A leucine on a strand near the C-terminus marks the binding site on this target, a CENP-V/GFA domain-containing protein from Agaricomycetes. The starting design, a 71-residue minibinder, gathers several nonpolar side chains around it.

Target: MSSLPFHGSCLCGKVVFEVDAAPVTVSVCHCKNCKKYTGTAFTTNVVFPANSIKITKGEDLVKTYHDAVQDSGNAIPRHFCTECGAPLFNTNGDFGKTTAVFYGALDDFNVPGEAEKQPQVEYYAKDRSSWVHPLEGALQASTKPGR

Starting binder: QKTLSMDFENPDLSEEELKKLADFVVDSSIKRGRPEEDMIMFLGQFVDTDSDDFDFLVRRAKKKFNAYLAQ

Structure prediction before any mutation:
């Protein structure tokens, strides 16, 4: 039985948050905006139900960047610490049903079950860097539905 | 090892693609020991939950998941 809540924080420690839900999925995103925002070849996201995050410290240091990834009029709200710049989580995911927390922002991530630490889906596989190999057993999606 | 690939650039998923997607989600949920309600939320990451495609996914996934529970 997993121990809720999960705990997360920014790099400088001034923002602290909790997640009071089990993750829906763990996913990888290869999209160009995710790469640019984080400075990595891909992102790893722990996806939770919407409204599962409670900021317990430093809420005034959290800023939202509204990333207009699609012409649908739906921006991706990207939340980060203004003191250290650490990306934390993106809200309004999956038709408004989810919040994605960056894997590295969770301090005590212990997802129950065999596959809970391994991503189950890779999104924007069409943009995967040539030296990054597909995860075995993960669904390979060329893009992401609703984006 | 089998890898499922999905092309979501075309939003019109075929019946065969929907079947494969539902089966993948069921198998993943069983492997992780997840309850039915979490499996349904996982399906909702791929299609609008107000769509006929979602209704299809849920019906197929529940049938396969319940068959597993009955073993």
């Amino acid at each position: 039985m997993s121990s809720l809540p999960f705990h997360g924080s920014c790099l400088c420690g001034k923002v602290v948050f909790e997640v009071d839900a089990a993750p829906v999925t763990v996913s990888v995103c290869h999209c160009k905006n995710c790469k640019k925002y984080t400075g990595t070849a891909f992102t790893t996201n722990v996806v939770f139900p919407a409204n599962s995050i409670k900021i317990t410290k430093g809420e005034d240091l959290v800023k939202t960047y509204h990333d207009a990834v699609q012409d649908s009029g739906n921006a991706i709200p990207r939340h980060f610490c203004t003191e250290c710049g650490a990306p934390l989580f993106n809200t309004n995911g999956d038709f408004g049903k989810t919040t994605a927390v960056f894997y590295g922002a969770l301090d005590d991530f212990n997802v129950p079950g065999e596959a809970e630490k391994q991503p189950q889906v890779e999104y924007y596989a069409k943009d995967r860097s040539s030296w990054v190999h597909p995860l075995e057993g993960a669904l390979q999606a060329s893009t992401k539905p609703g984006r | 090892q089998k890898t499922l690939s999905m092309d979501f650039e075309n939003p019109d998923l075929s019946e065969e693609e929907l079947k494969k997607l539902a089966d993948f989600v069921v198998d993943s949920s069983i492997k992780r020991g997840r309850p039915e309600e979490d499996m349904i939320m996982f399906l909702g990451q791929f299609v609008d939950t107000d769509s006929d495609d979602f209704d299809f996914l849920v019906r197929r996934a529940k049938k396969k998941f319940n068959a597993y529970l009955a073993q």

All structures and binding effects described here are predicted by computation, and none is an experimental finding.

The leucine is target L139, and it contacts binder L4, M6, F24 and F46. The binder's N-terminal strand pairs with target Q140 and S142, its first helix lies beside target Q120, and its second helix covers target V24, T25 and V121. Substitutions always refer to the binder. Each variant is made from the current lead, initially the starting design, and compared with it.

## Variant 1: T3V+F8D

Binder T3 only grazes target A138 and Q140, while F8 rests against target A141 and P145. T3V+F8D is predicted to make the binder bind much worse. V3 remains peripheral, D8 has no steady contact, and binder M6 loses its strand pairing. Replacing a ring with a carboxylate beside nonpolar residues probably unsettles this segment, although the substitutions are not separated.

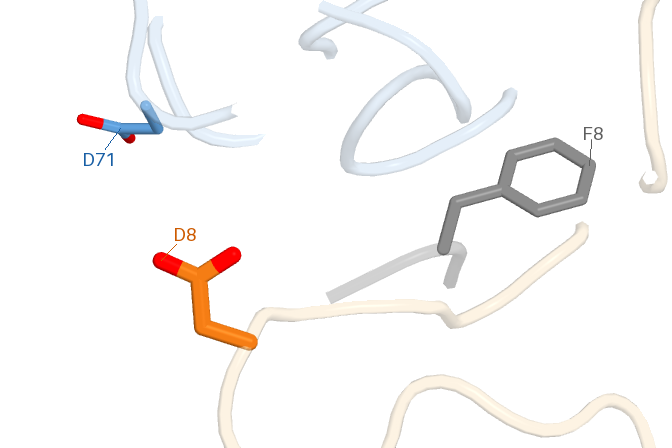
F8D near target D71, with the old binder laid onto the new pose; the old side chain is gray, the new one orange and target residues blue. The close-ups each come from a single predicted structure, whose polar contacts are dashed; only those that persist from model to model count as bonds in the text.

## Variant 2: K31S+F46S

Binder K31 brushes target E114, and F46 lies against target V121, Y123 and L139. Between K31S+F46S and the current lead, the predicted advantage goes heavily to the lead. The variant cannot be placed reliably on the target. A small, polar serine at 46 would plausibly leave the hydrophobic patch uncovered.

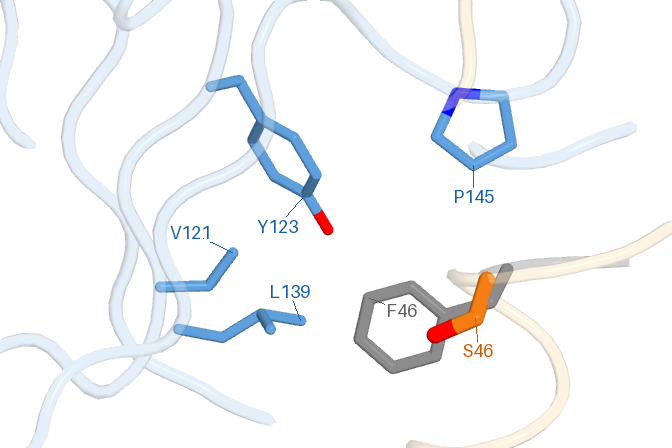
F46S with target V121, Y123, L139 and P145.

## Variant 3: S28T+G44Y+Q45K

Binder S28 hydrogen-bonds to target Q120, G44 skims target D94 and F95, and Q45 hydrogen-bonds to target T25 and D94. According to the prediction, S28T+G44Y+Q45K makes the binder far worse at holding the target. T28 touches Q120 without the hydrogen bond, and Y44 reaches target K97. K45 forms a salt bridge with D94 but also approaches target K144, so repulsion may offset the attraction.

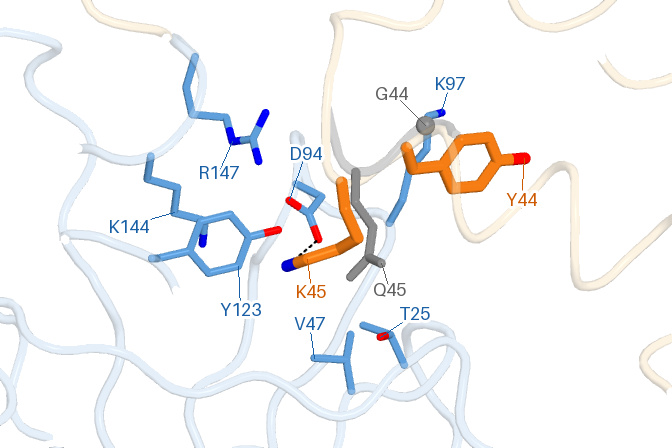
Q45K and G44Y with target T25, D94, K97, Y123 and K144.

## Variant 4: L4M+R34K

Binder L4 contacts target L139 and pairs with the backbone of target Q140; R34 lightly touches target A22, P23 and E116. With L4M+R34K, the modelled hold is neither tighter nor looser, and the lead is retained. M4 keeps the contacts of the leucine, and K34 hydrogen-bonds to the P23 backbone. Each substitution preserves the character of its side chain, which probably explains the tie.

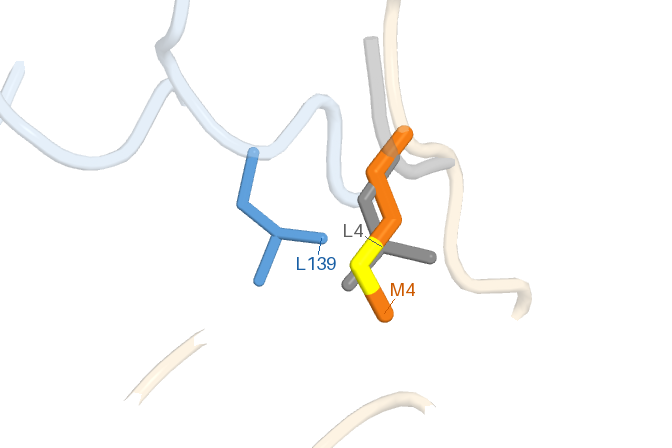
L4M with target L139.

## Variant 5: S29N+Q45E+F46L

Binder S29 has no steady partner, Q45 bonds to target T25 and D94, and F46 covers target V121, Y123 and L139. Relative to the current lead, S29N+Q45E+F46L reduces predicted binding. N29 stays unengaged. L46 keeps only L139, which binder F8 and L21 now also reach. E45 gives up the glutamine's hydrogen bonds and puts a negative charge beside D94, a likely source of the loss.

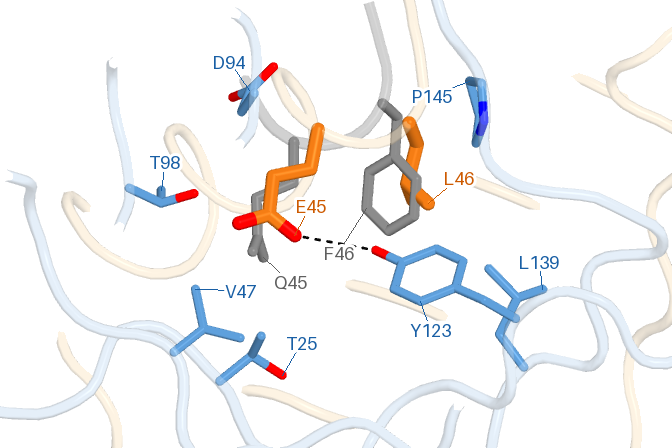
Q45E and F46L with target T25, D94, Y123 and L139.

## Variant 6: D7Y+F42L+V47F

Binder D7 hydrogen-bonds to target S142, F42 sits against target T25, Q120 and V121, and V47 grazes target F95. D7Y+F42L+V47F is expected to make the binder bind much worse. No dependable bound arrangement emerges. Losing either the carboxylate at 7 or the central ring at 42 could be responsible, as could the added bulk at 47.

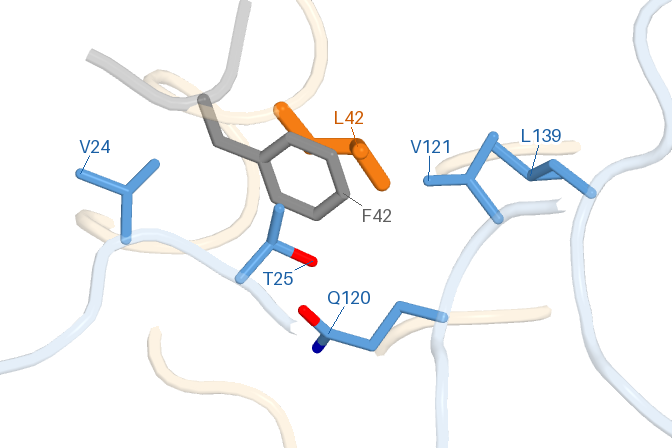
F42L with target V24, T25, Q120, V121 and L139.

## Variant 7: Q1E+F42I+D48L

Binder Q1 brushes target E136, F42 occupies the surface around target V121, and D48 touches target F95. Against Q1E+F42I+D48L, the current lead has a large computed advantage. The variant's position on the target is uncertain. Isoleucine is hydrophobic, but its short, branched shape may not cover what the flat ring does; the other substitutions may also contribute.

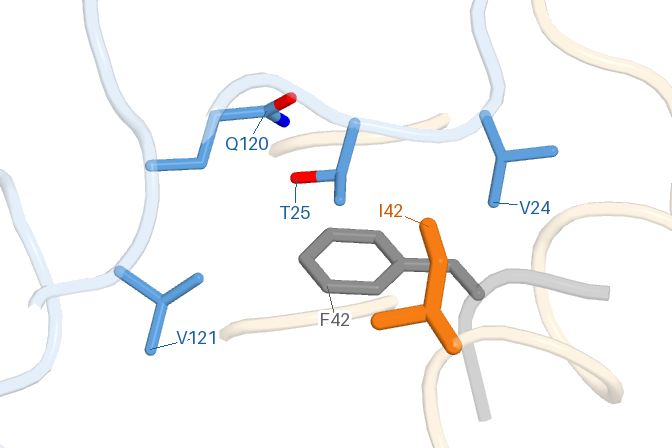
F42I with target V24, T25, Q120 and V121.

## Variant 8: M6Q+F42N

Binder M6 contacts target L139 and pairs with target Q140 and S142, while F42 meets target T25, Q120 and V121. The prediction has M6Q+F42N holding the target far less well, and it yields no trustworthy complex. Both substitutions put amides where nonpolar side chains met the target, and such groups are costly to bury without hydrogen-bond partners.

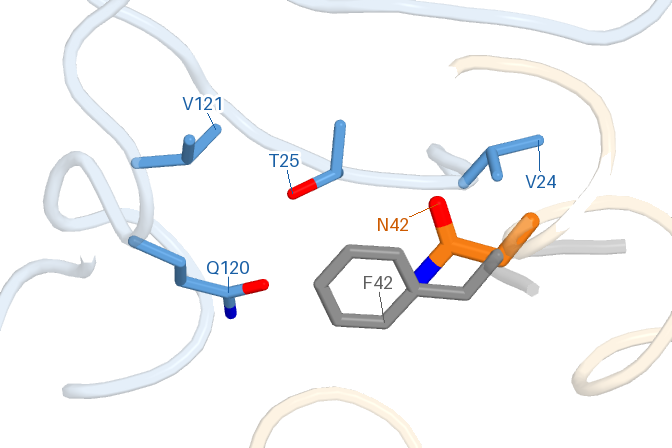
F42N with target V24, T25, Q120 and V121.

## Variant 9: Q1N+D7P+R34Y

Binder Q1 and R34 make only glancing contacts, with target E136 and around target P23 respectively, whereas D7 bonds to target S142. With Q1N+D7P+R34Y, the predicted hold is much looser. The binder's placement is unresolved. Proline removes the carboxylate and constrains the backbone just after the paired strand, making D7P a plausible but unproven cause.

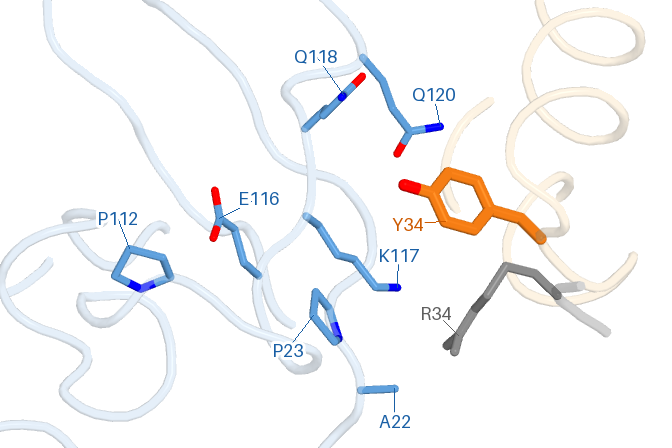
R34Y with target A22, P23, E116 and Q120.

## Variant 10: S5H+D7Y+V47I

Binder S5 and V47 lie at the fringes of target Q140 and F95, respectively, and D7 bonds to target S142. S5H+D7Y+V47I sharply reduces modelled binding relative to the lead. Again, no reliable pose is found. Here F42 is intact, which adds to the suspicion that replacing D7 is itself costly.

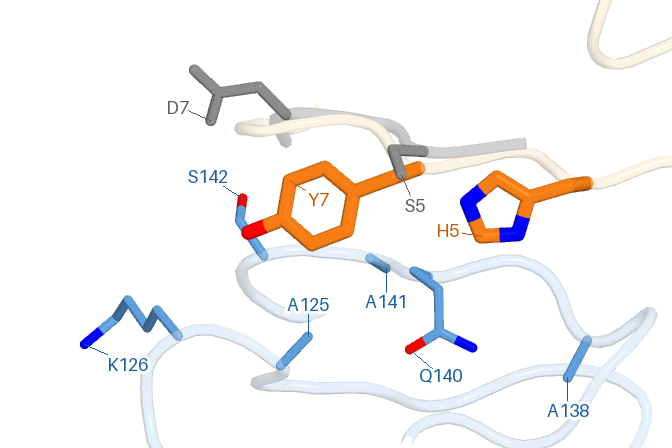
D7Y and S5H with target K126, Q140, A141 and S142, the variant laid onto the earlier design's pose.

## Variant 11: Q1N+D7G+F24Y

Binder Q1 skims target E136, D7 bonds to target S142, and F24 leans on target L139. Q1N+D7G+F24Y is predicted to make the binder bind much worse. Y24 keeps L139 and adds hydrogen bonds to the target backbone there and at G137. The backbones of G7 and binder F8 now bond to target T143 instead, and binder Q45 loses its bond to target T25. The shift suggests that D7 helps position this loop.

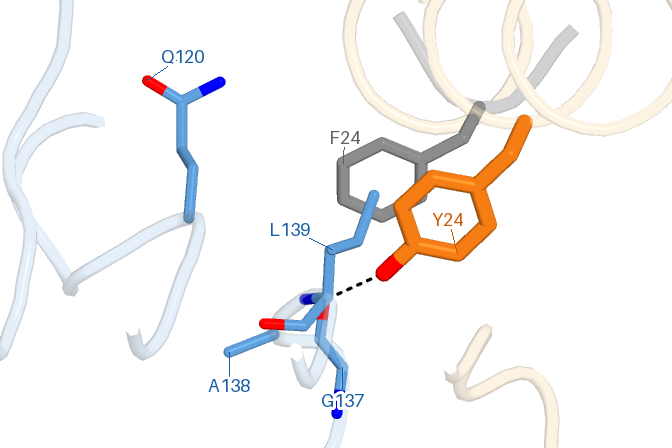
F24Y with target Q120, G137, A138 and L139.

## Variant 12: F8Y+V47I

Binder F8 rests against target A141 and P145, and V47 grazes target F95. In predicted binding, the current lead beats F8Y+V47I by a wide margin. Both new residues keep the old contacts, but binder F42 loses target V121 and binder Q45 loses its bond to target T25. The second helix may be displaced, though the contacts do not explain so large an effect.

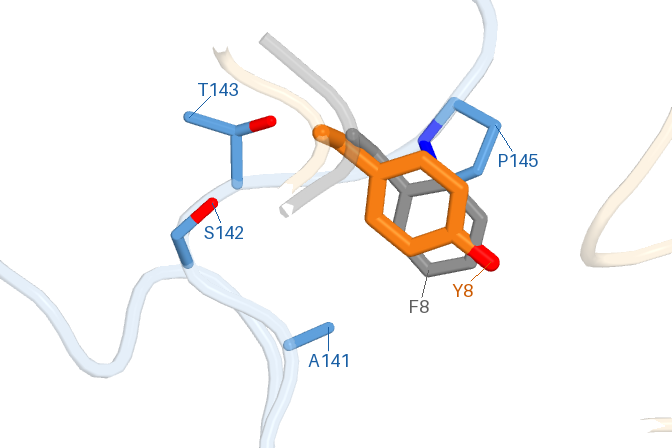
F8Y with target A141, S142, T143 and P145.

## Variant 13: D38S+F46L

Binder D38 has no steady target contact, and F46 spans target V121, Y123 and L139. According to the prediction, D38S+F46L makes the binder better at holding the target, and it becomes the current lead. S38 hydrogen-bonds to the backbone of target P23 and touches target V24. L46 keeps only L139, while binder L21, F24 and K31 gain contacts with target L139, A138 and A115, respectively.

A small, neutral hydroxyl probably suits this stretch of target backbone better than a carboxylate. F46L also occurs in variant 5, so leucine is evidently compatible with a gain without guaranteeing one.

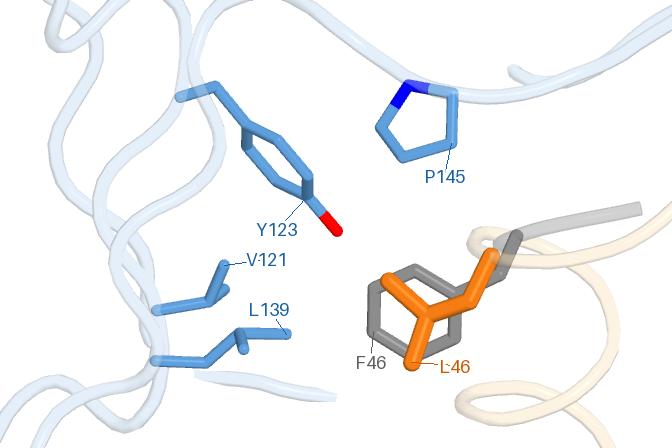
F46L with target V121, Y123, L139 and P145.

## Variant 14: F8L+S38K

Binder F8 contacts target A141 and P145, and S38 bonds to the target P23 backbone. With F8L+S38K, the computed hold is much looser. L8 keeps both neighbors, but K38 trades the hydrogen bond for contact with target A22, and binder R34 and P35 lose P23 and A22, respectively. The long lysine may push this loop away, although F8L could share the cost.

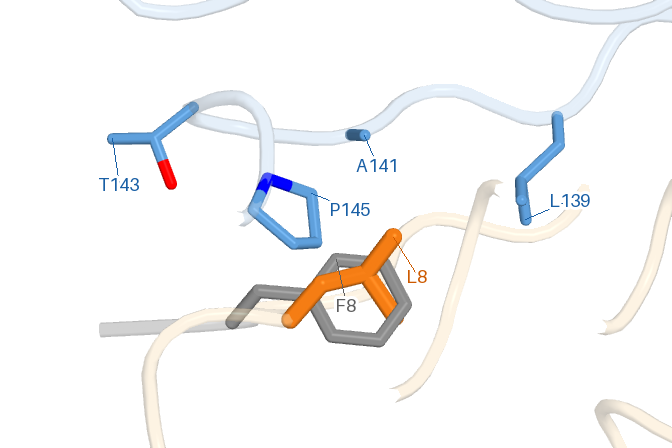
F8L with target L139, A141, T143 and P145.

## Variant 15: T3M+K31Y+M41I

Binder T3 lightly touches target G137, A138 and Q140, K31 contacts target A115, and M41 bridges target V24 and P49. T3M+K31Y+M41I greatly reduces predicted binding relative to the lead. M3 reaches target P134 and Q140, but Y31 finds no steady partner and I41 keeps only V24. Binder L21, F24 and R32 also shed contacts, so a gain at the terminus apparently cannot offset losses along the helices.

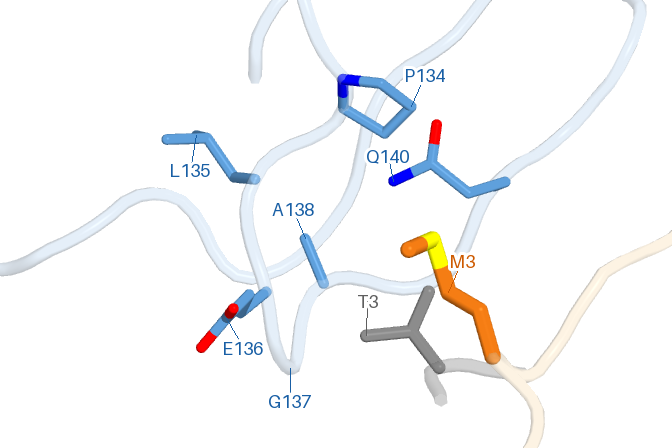
T3M with target P134, G137, A138 and Q140.

## Variant 16: S5D+F24H+R34Y

Binder S5 brushes target Q140, and F24 lies against target A138 and L139. R34 contacts target P23 and bonds to target Q120 and the E116 backbone. S5D+F24H+R34Y is predicted to make the binder bind no differently, so the lead stands. D5 touches Q140, H24 keeps L139 and bonds to the target G137 backbone, and Y34 retains P23 and E116. Binder S29 now bonds to Q120. Gains and losses seem to balance, and the tolerance of R34Y here points to the other substitutions in variant 9.

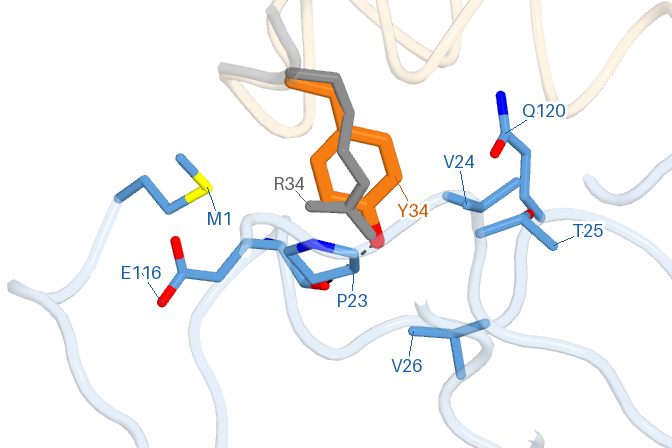
R34Y with target P23, V24, E116 and Q120.

## Variant 17: K2P+T3A+Q45I

Binder K2 has no steady partner, T3 skims target G137, A138 and Q140, and Q45 bonds to target T25 and D94. Between K2P+T3A+Q45I and the current lead, the predicted advantage goes to the variant, which becomes the lead. P2 settles against target P134 and Q140, A3 stays peripheral, and I45 lies against target D94 and T98. Binder S29 gains a bond to target Q120 as R34 loses one.

Close nonpolar contact seems able to replace the glutamine's hydrogen bonds without the like-charge neighbors seen for K45 and E45. Proline may also steady the terminus, and no substitution can be credited alone.

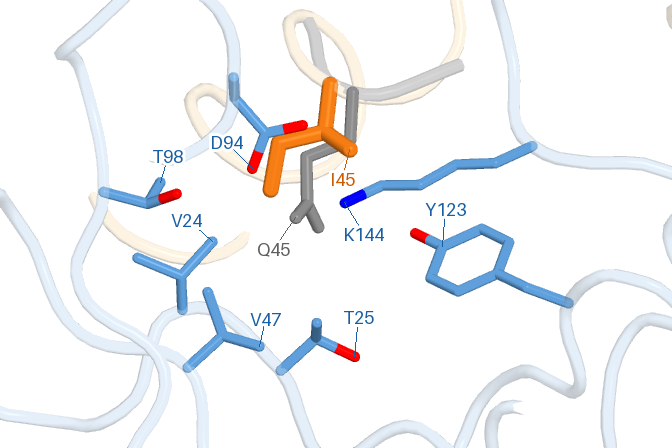
Q45I with target T25, V47, D94, T98 and Y123.

## Variant 18: L21V+F42Y+L46V

Binder L21 grazes target L139, L46 contacts it more fully, and F42 meets target T25, Q120 and V121. In the prediction, L21V+F42Y+L46V makes the binder far worse at holding the target. Neither valine reaches L139, Y42 keeps only T25, and binder M6 loses its pairing with target S142. The valines are probably too short, and the added hydroxyl may unseat the ring.

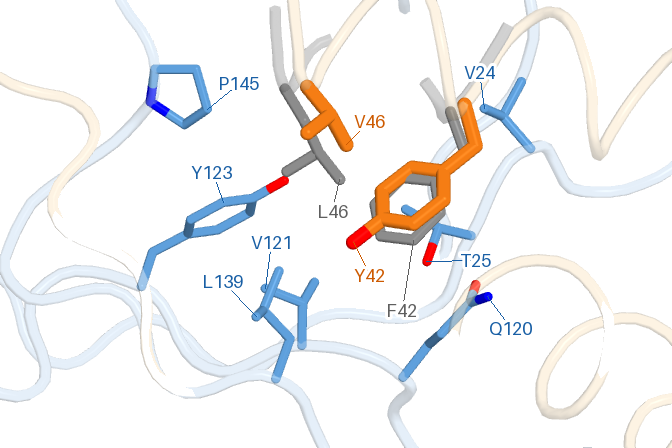
F42Y and L46V with target T25, Q120, V121, Y123 and L139.

## Variant 19: Q1L+S29K

Binder Q1 brushes target E136 and G137, and S29 hydrogen-bonds to target Q120. With Q1L+S29K, the modelled hold is much looser. L1 remains marginal, K29 has no steady contact, and binder S28 and F24 lose close contact with Q120 and target G137, respectively. Lysine may be too long for the serine's role, disturbing how the first helix sits.

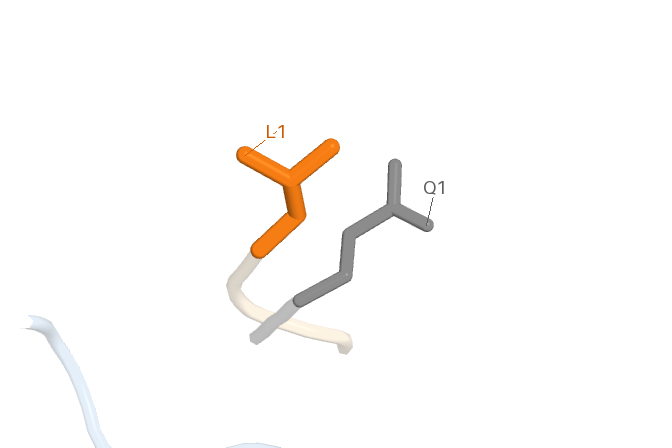
Q1L, with no target residue close enough to be drawn.

## Final design

The best design is variant 17, which carries K2P+T3A+D38S+Q45I+F46L. It is predicted to bind far better than the starting design, with a confidently modelled interface.

Final binder: QPALSMDFENPDLSEEELKKLADFVVDSSIKRGRPEESMIMFLGILVDTDSDDFDFLVRRAKKKFNAYLAQ

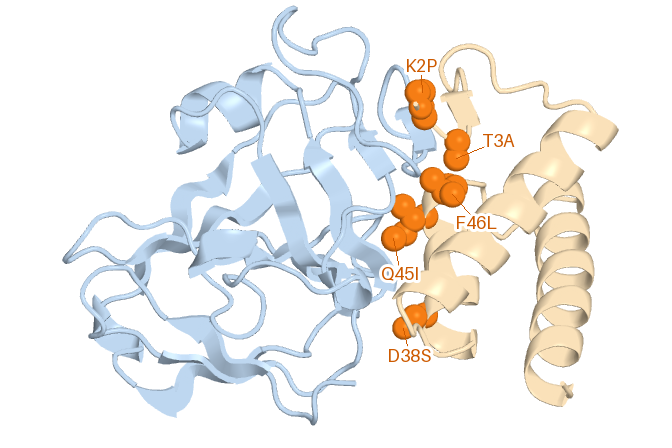
The whole final complex, with the target pale blue, the binder pale orange and side chains that differ from the start as orange spheres.

## What the predictions favor

The predictions favor a hydrophobic cover over target L139, supplied by binder L4, M6, F24 and L46, together with strand pairing to target Q140 and S142. Methionine at 4 and histidine at 24 appear tolerated, while position 46 seems to need a nonpolar side chain at least as large as leucine.

Binder D7 at target S142, F8 at target A141 and P145, and F42 at target T25, Q120 and V121 are best kept. Every variant replacing one of them is predicted to bind far worse, even with tyrosine for phenylalanine, although each also carries other substitutions.

Around this core, the favored design places serines at binder 28 and 29 beside target Q120, and at 38 beside the target P23 backbone. It has proline at 2 against target P134, methionine at 41 across target V24 and P49, and isoleucine at 45 against target D94 and T98. Binder position 34 appears permissive, accepting arginine, lysine or tyrosine. The predictions argue against either charge at 45, lysine at 29 or 38, and short or polar replacements that uncover the target around V121 and L139.